An arginine juts from a helical surface rich in leucine, valine and isoleucine, and in the starting model three binder aspartates gather around its charge. The surface belongs to biogenesis of lysosome-related organelles complex 1 subunit 7, from Anthoathecata, and the binder is a 68-residue, two-helix miniprotein. Every structure and binding effect described here is a computational prediction, not a measurement.

Target sequence: MSTVKPQSNLSEGILCLLKPAVEEIDLSVKDTRESQLLLRDTIDKLTIELEQLASLHKPPLDLDPYIRKLFNCRRKITVVNSVLQNTQERLNKLQQNISRETNKKKILTENITF

Starting binder: DSDDDDIDDIVEDLDEVLDDLEEVLEDLSEIRSAVKGIPDTGNVKELIKIIKKNLKATKILKKKVKKL

Predicted structure:
């Protein structure tokens, strides 16, 4: 079985571009997840405010369907955060795979005779 | 092959996030219209701002992942 690839310089160049792109994406996911926590907290505040209005005031409309929408929005945000956590885990695995492939390419390149 | 499946899975996950965030934005917009004129409802505007920011960030993220 051959362990030597004929285009190691091109493959190494692609891996060099790929690693910082994946790292930038990982940081973007982290920032987005932090924003999801703020969103959840703000939904909770609004829910409390609408519940207080529904109990202490006779509003011109029934607030109950909107309070239910907020609970559903909160549930969706929980799902979004879980999906982004899975994305972050997949990106971490991809970063590890890129690092292993880069090391493999270095070993193969060093073993090639001129 | 495993790396291609992982990228496709991430894109699919980000599409799910976009769909959910668009549904949240739609619901918050409906709430904003319904509570217009009720004092102390500024939190709805803040939520809409945050959701729009998240939608934009997620769309950019999806584009970056697709370039991998």

Swaps are always in the binder, and the residues they touch are the target's. Each design is built on and compared with the reference, the best design so far, beginning with the starting binder.

## Design 1: both helices

Problem: Leu21 grazes target Val80, Ala34 rests on Tyr66, and Asn54 hydrogen-bonds to Ser35. What does Leu21→Ser + Ala34→Phe + Asn54→Gln do?

Solution: Predicted binding is weaker. Phe34 adds target Leu63, but Gln54 trades the hydrogen bond for contact with Thr32. That loss, or a polar serine facing Val80, may outweigh the gain.

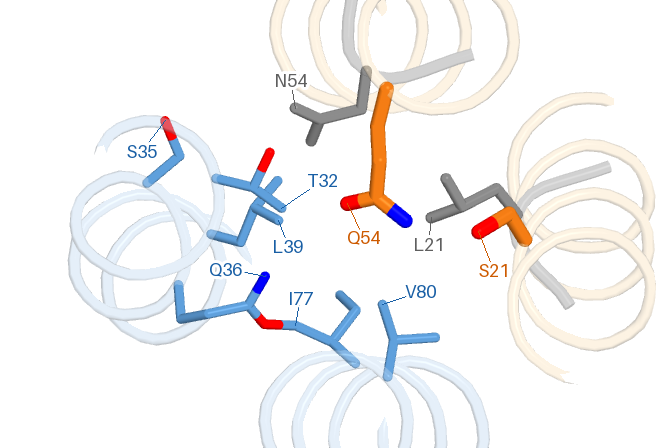
Asn54→Gln and Leu21→Ser near target Ser35 and Val80, with old side chains gray, new ones orange and target residues blue. Dashes in these pictures mark polar contacts in a single prediction; the discussion ignores those that don't recur across predictions.

## Design 2: an extra carbon

Problem: Asp3 brushes target Leu94, while Val24 sits against Cys73 and Lys76. How does Asp3→Asn + Val24→Ile fare?

Solution: The pair is predicted to be harmless, and the reference stays. Asn3 settles on Leu94, and Ile24 keeps the same partners, suggesting that either branched side chain fits.

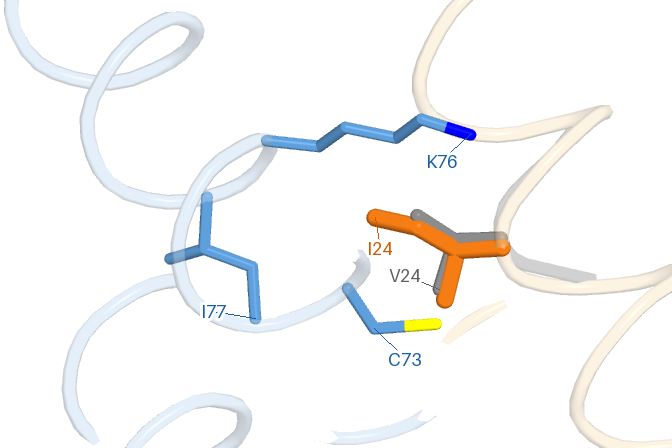
Val24→Ile beside target Cys73, Lys76 and Ile77.

## Design 3: acids to amides

Problem: Asp13 and Glu23 form salt bridges with target Arg90 and Lys76, and Val17 touches Val80, Val83 and Leu84. What follows from Asp13→Asn + Val17→Ile + Glu23→Asn?

Solution: Predicted binding hardly moves. Both bridges vanish, while Ile17 keeps valine's contacts. These ion pairs may be worth little, perhaps because water competes for them.

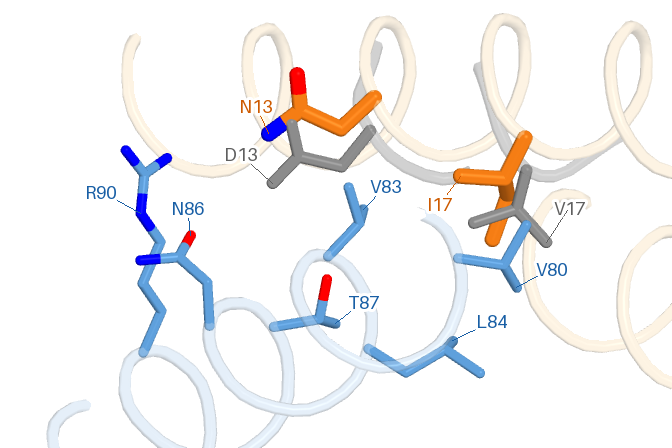
Val17→Ile and Asp13→Asn near target Val80, Val83 and Arg90.

## Design 4: one longer, one shorter

Problem: Asp6 pairs with target Arg90, and Val44 leans on Leu46. What is the effect of Asp6→Glu + Val44→Ala?

Solution: The predicted effect is positive, and this becomes the reference. Both residues keep their partners, while binder Asn43 and Ile50 gain target Thr42. Alanine may let the second helix settle, or glutamate may reach Arg90 more comfortably; the two cannot be separated.

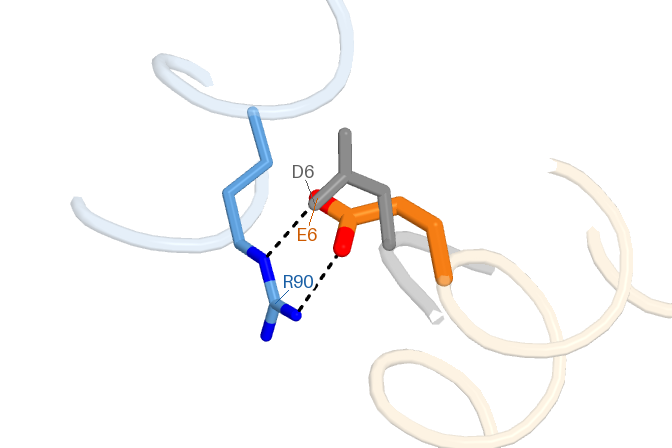
Asp6→Glu beside target Arg90.

## Design 5: around the turn

Problem: Ile31 contacts target Tyr66, Lys69 and Leu70; Asn43 lies near Leu46 and hydrogen-bonds to Glu49. Does Ile31→Val + Asn43→Leu matter?

Solution: The modelled interface holds steady, so the reference stands. Val31 keeps all three partners. Leu43 cannot form the hydrogen bond, but its contact with Lys45, Leu46 and Glu49 may compensate.

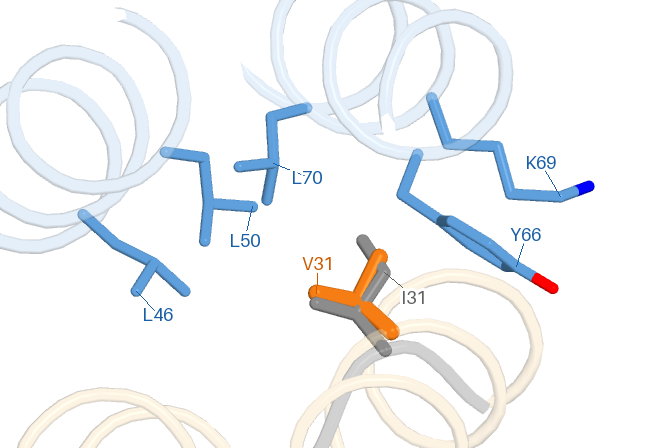
Ile31→Val among target Tyr66, Lys69 and Leu70.

## Design 6: the second helix

Problem: Leu47 nestles against target Thr42, Ile43 and Leu46, and Ile50 against Leu38, Leu39 and Thr42. What happens with Leu47→His + Ile50→Val?

Solution: The modelled interface deteriorates sharply. His47 hydrogen-bonds to the target backbone at Ser35, Leu38 and Leu39, and Val50 touches only Ser35. The helix appears to slip, probably because a polar ring and a shorter neighbour cover this greasy stretch poorly.

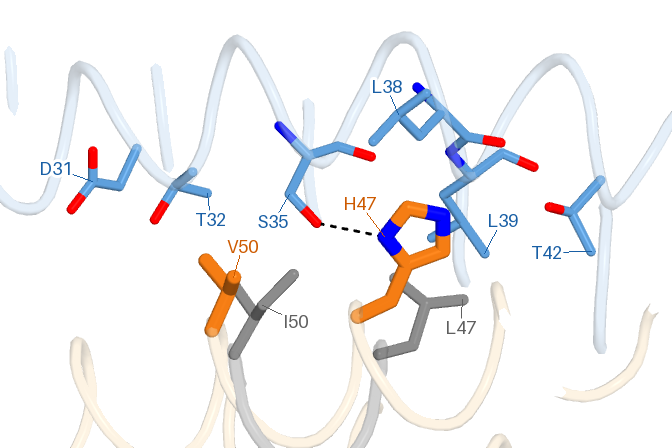
Leu47→His and Ile50→Val near target Ser35, Leu38 and Leu39, with the old binder laid onto the new pose.

## Design 7: redistributing bulk

Problem: Ala44 and Leu47 share target Leu46, and Ile50 covers Leu38, Leu39 and Thr42. What about Ala44→Val + Leu47→Ala + Ile50→Met?

Solution: This design underperforms in silico. Val44 and Met50 preserve their positions' contacts, but Ala47 hardly reaches the target. The missing leucine is the likeliest cause, though the swap at 44 also undoes part of design 4.

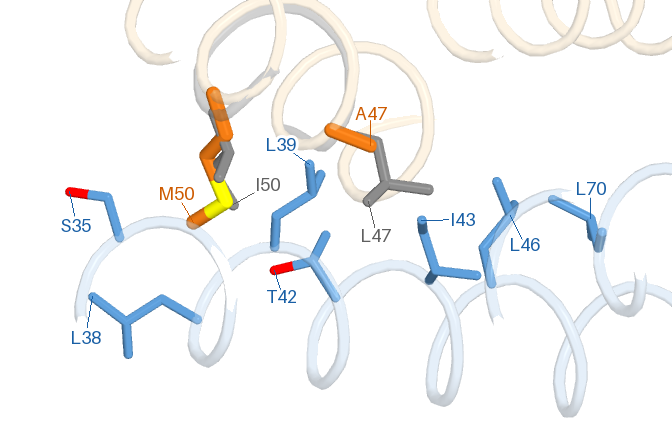
Ile50→Met and Leu47→Ala near target Leu39, Thr42 and Leu46.

## Design 8: near the ends

Problem: Asp9 pairs with target Arg90, Leu14 skims Leu84 and Thr87, and Lys64 engages Glu24, Ile25 and Ser28. Where does Asp9→Glu + Leu14→Met + Lys64→Asn lead?

Solution: The predicted effect is neutral. Glu9 retains its salt bridge, Met14 remains marginal, and Asn64 touches only Ile25. The lysine's polar contacts seem dispensable.

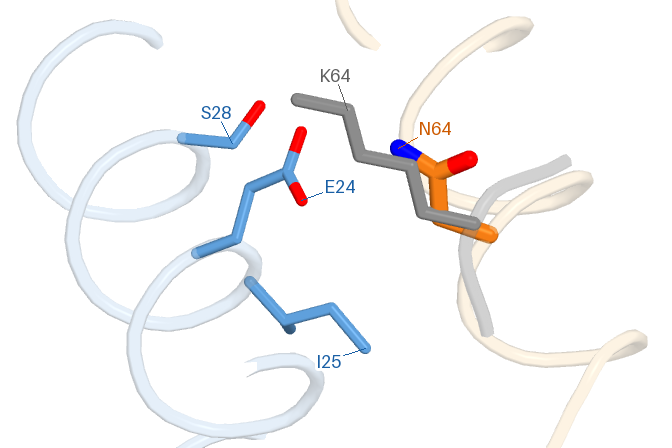
Lys64→Asn near target Glu24, Ile25 and Ser28.

## Design 9: two rings and a glycine

Problem: Leu21 grazes target Ile77 and Val80, Ala44 touches Leu46, and Leu68 rests on Val22 and Ile25. How does Leu21→His + Ala44→Gly + Leu68→Phe compare?

Solution: The combination is predicted to be harmful. His21 hydrogen-bonds to Gln36 and Phe68 reaches Leu18, Ala21 and Leu94, but Gly44 nearly loses Leu46. Glycine's low helix propensity, or polarity at 21, could cancel the gains.

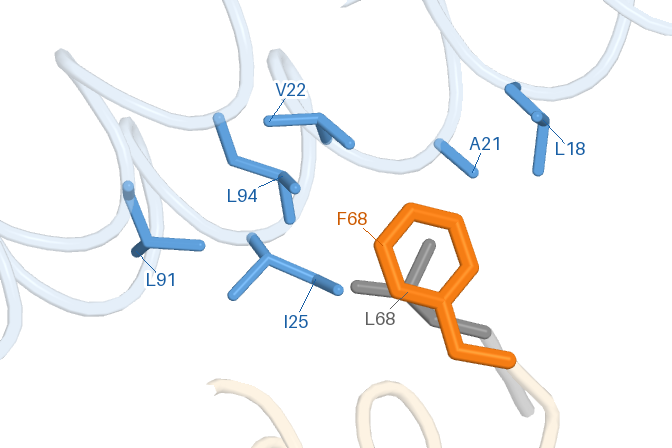
Leu68→Phe among target Leu18, Ala21, Val22 and Leu94.

## Design 10: three faces

Problem: Asp9 pairs with target Arg90, Ile31 sits by Tyr66 and Leu70, and Ile50 lies along Leu38, Leu39 and Thr42. What comes of Asp9→Ser + Ile31→Val + Ile50→Met?

Solution: Predicted binding is stronger, and all three swaps enter the reference. Ser9 hydrogen-bonds to Arg90, Val31 and Met50 keep the old partners, and binder Asp3 and Ile7 gain target Leu94. Less crowding of negative charge or a more adaptable side chain at 50 might help, but neither is tested alone.

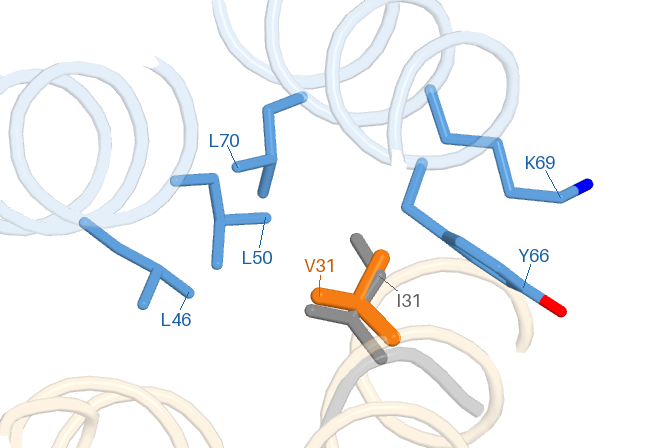
Ile31→Val beside target Tyr66, Lys69 and Leu70.

## Design 11: moving charges

Problem: Glu6 pairs with target Arg90, Leu14 lightly touches Leu84 and Thr87, and Ile51 rests on Leu39. What does Glu6→Arg + Leu14→Ile + Ile51→Asp bring?

Solution: The predicted effect is negative. Arg6 abandons Arg90, Ile14 makes no lasting contact, and Asp51 stays against Leu39. Repulsion between arginines and a carboxylate pressed onto leucine are both plausible costs.

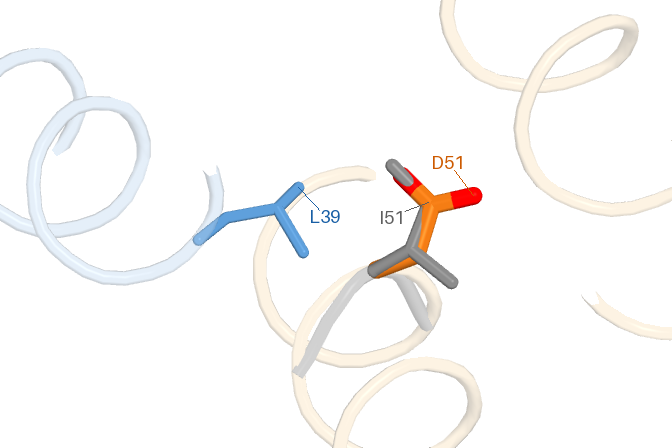
Ile51→Asp beside target Leu39.

## Design 12: two glutamates

Problem: Val17 touches target Val80 and Val83, Val31 meets Tyr66, Lys69 and Leu70, and Lys64 pairs with Glu24. How does Val17→Ala + Val31→Glu + Lys64→Glu turn out?

Solution: The modelled interface deteriorates. Ala17 keeps its partners, Glu31 gains a salt bridge to Lys69 but loses Leu70, and Glu64 sits near the like-charged Glu24. Since asparagine is tolerated at 64, repulsion is a likelier cost there than the missing bridge.

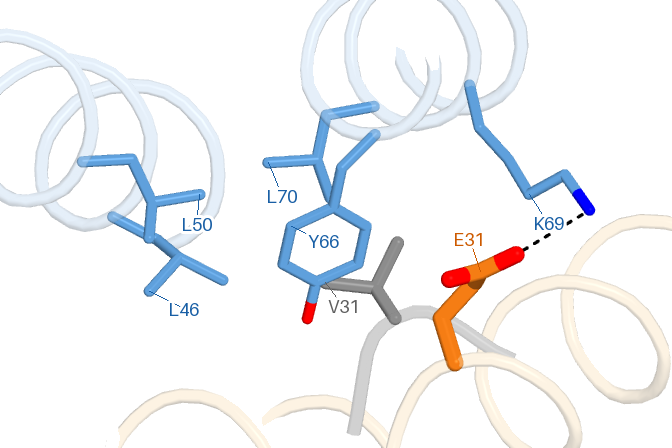
Val31→Glu near target Tyr66, Lys69 and Leu70.

## Design 13: across the bundle

Problem: Asp20 lies against target Val80, Ala57 brushes Thr32, and Leu61 touches Val29. What results from Asp20→Gly + Ala57→Asn + Leu61→Lys?

Solution: Predicted binding is far weaker. The binder shifts, Gly20 and Asn57 lose touch, and Lys61 only skims Glu24 and Asp31. A charge replacing a hydrophobic contact may dislodge the second helix, while glycine may loosen the first.

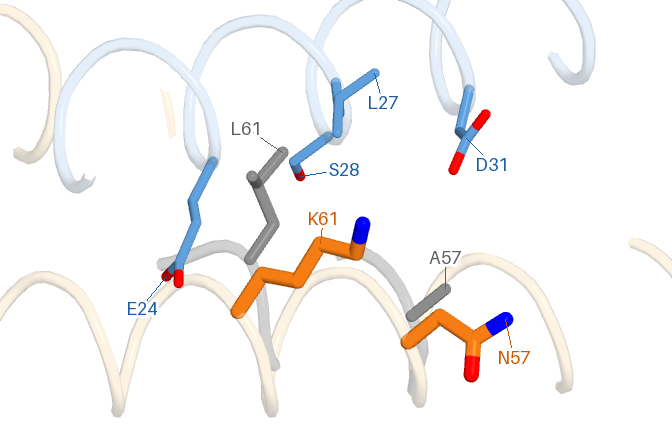
Leu61→Lys and Ala57→Asn near target Glu24, Ser28 and Asp31, with the old binder laid onto the new pose.

## Design 14: by the cysteine

Problem: Asp27 pairs with target Lys69, Leu28 touches Cys73, and Ile51 covers Leu39. What do we expect from Asp27→Glu + Leu28→Thr + Ile51→His?

Solution: The design underperforms the reference in silico. Glu27 loses the salt bridge despite keeping its charge, and Thr28 and His51 make only glancing contact. Thinner hydrophobic cover is a reasonable explanation, consistent with design 11.

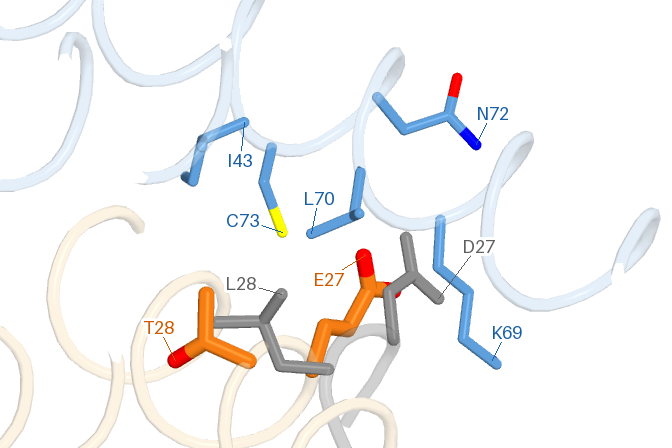
Asp27→Glu and Leu28→Thr near target Lys69 and Cys73.

## Design 15: facing the arginine

Problem: Glu6 pairs with target Arg90, and Ile10 fits among Thr87, Arg90 and Leu91. What does Glu6→Asp + Ile10→Asp achieve?

Solution: The predicted effect is strongly negative. Asp10 forms a salt bridge with Arg90 but loses Thr87 and Leu91, while binder positions 6, 9 and 13 lose their bonds to the arginine. One ion pair apparently cannot replace that packing and polar network.

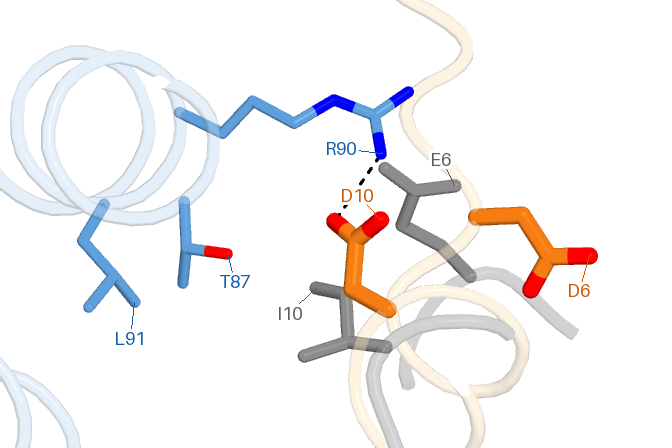
Ile10→Asp and Glu6→Asp near target Thr87, Arg90 and Leu91.

## Design 16: larger side chains

Problem: Asp3 touches target Leu94, and Ile10 contacts Thr87, Arg90 and Leu91. How does Asp3→Leu + Ile10→Tyr perform?

Solution: It is predicted to be very harmful. Leu3 keeps Leu94. Tyr10 hydrogen-bonds to the Arg90 backbone but loses Thr87, and binder Glu6 loses its salt bridge. The ring is probably too bulky for this niche.

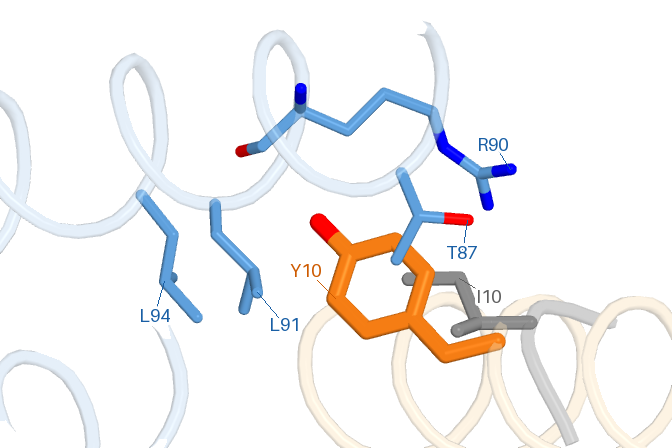
Ile10→Tyr among target Thr87, Arg90, Leu91 and Leu94.

## Design 17: more hydrocarbon

Problem: Leu14 skims target Leu84 and Thr87, and Glu30 pairs with Lys69. What changes with Leu14→Phe + Glu30→Leu?

Solution: Predicted binding is much the same. Phe14 makes firmer contact with both partners, while Leu30 gives up the bridge and barely reaches Lys69. The effects may cancel, or both may be small.

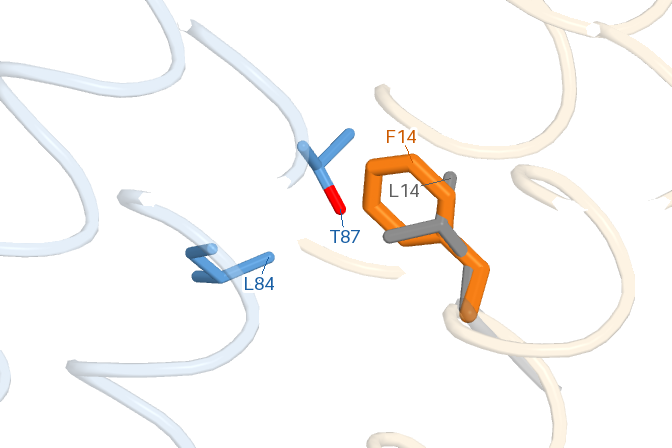
Leu14→Phe beside target Leu84 and Thr87.

## Design 18: adjacent aspartates

Problem: Ser9 hydrogen-bonds to target Arg90, Ile10 meets Thr87, Arg90 and Leu91, and Thr41 hovers near Leu46 and Leu50. What is the verdict on Ser9→Asp + Ile10→Asp + Thr41→Ser?

Solution: Predicted binding weakens. Asp10 again pairs with Arg90 and loses Leu91, Asp9 scarcely touches the arginine, and Ser41 has no stable contact. As in design 15, an acid seems a poor substitute for isoleucine.

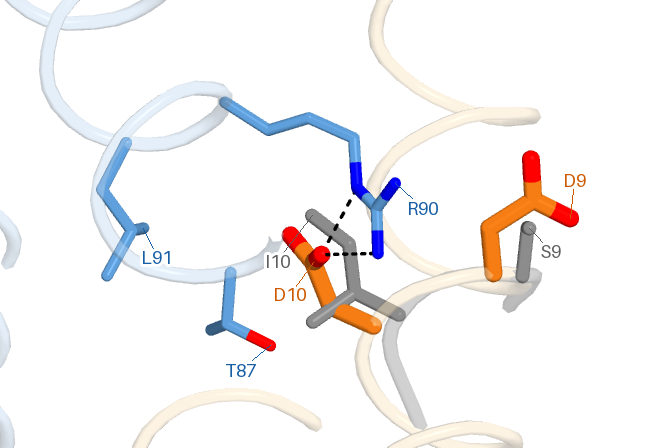
Ile10→Asp and Ser9→Asp near target Thr87, Arg90 and Leu91.

## Design 19: two isoleucines

Problem: Asp13 pairs with target Arg90, and Val31 touches Tyr66, Lys69 and Leu70. What does Asp13→Ile + Val31→Ile do?

Solution: The swaps are predicted to be harmless, with no gain. Ile13 only grazes the target, and Ile31 keeps Tyr66 and Leu70. This echoes designs 3 and 5: the bridge at 13 seems optional, and either branched residue serves at 31.

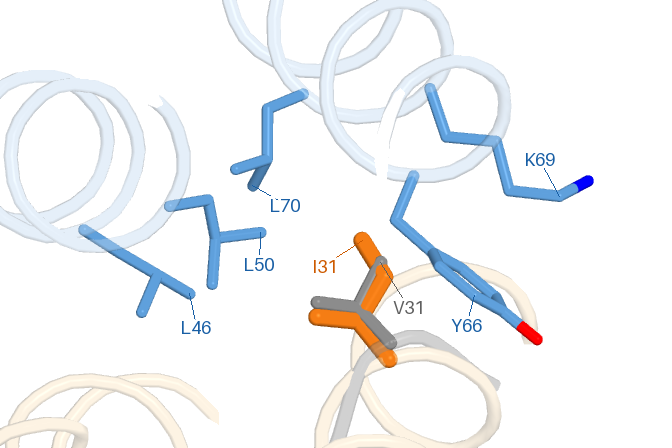
Val31→Ile near target Tyr66, Lys69 and Leu70.

## What the target wants

The best overall is design 10, which outperforms the start in silico and has a confidently predicted interface. It carries Asp6→Glu + Asp9→Ser + Ile31→Val + Val44→Ala + Ile50→Met.

Final binder: DSDDDEIDSIVEDLDEVLDDLEEVLEDLSEVRSAVKGIPDTGNAKELIKMIKKNLKATKILKKKVKKL

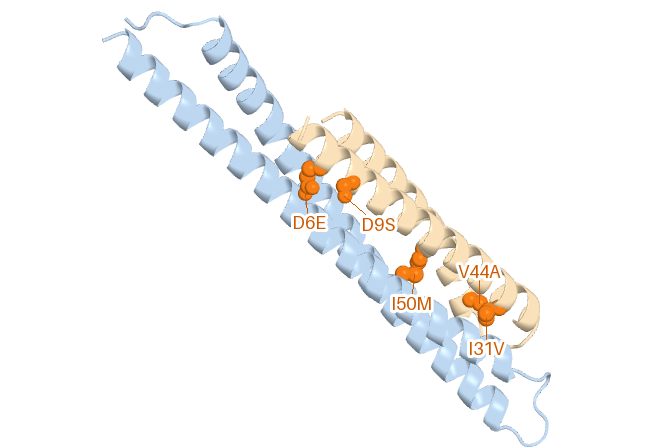
The whole final complex, with the target pale blue, the binder pale orange and side chains that differ from the start as orange spheres.

Because swaps always come in groups, each position's role is an inference. The predictions favor medium-sized aliphatic side chains along both binder helices. The best supported are Ile10 against target Thr87, Arg90 and Leu91, and Leu47 against Thr42, Ile43 and Leu46. Binder Met50 and Ile51 cover target Leu39, and Leu61 covers Val29. Valine or isoleucine suits binder positions 17, 24 and 31, with leucine retained at 21 and 28 and alanine at 44.

Among polar contacts, the models favor binder Glu6 and Ser9 beside target Arg90, Asp27 beside Lys69, and Asn54 beside Ser35. Salt bridges from binder positions 13, 23, 30 and 64 appear expendable.

The predictions argue against charged or polar residues at the hydrophobic positions, tyrosine at 10, alanine at 47, glycine within the helices, and like charges facing target Arg90 or Glu24. A new hydrogen bond or salt bridge is not expected to repay the loss of well-fitted hydrophobic contact.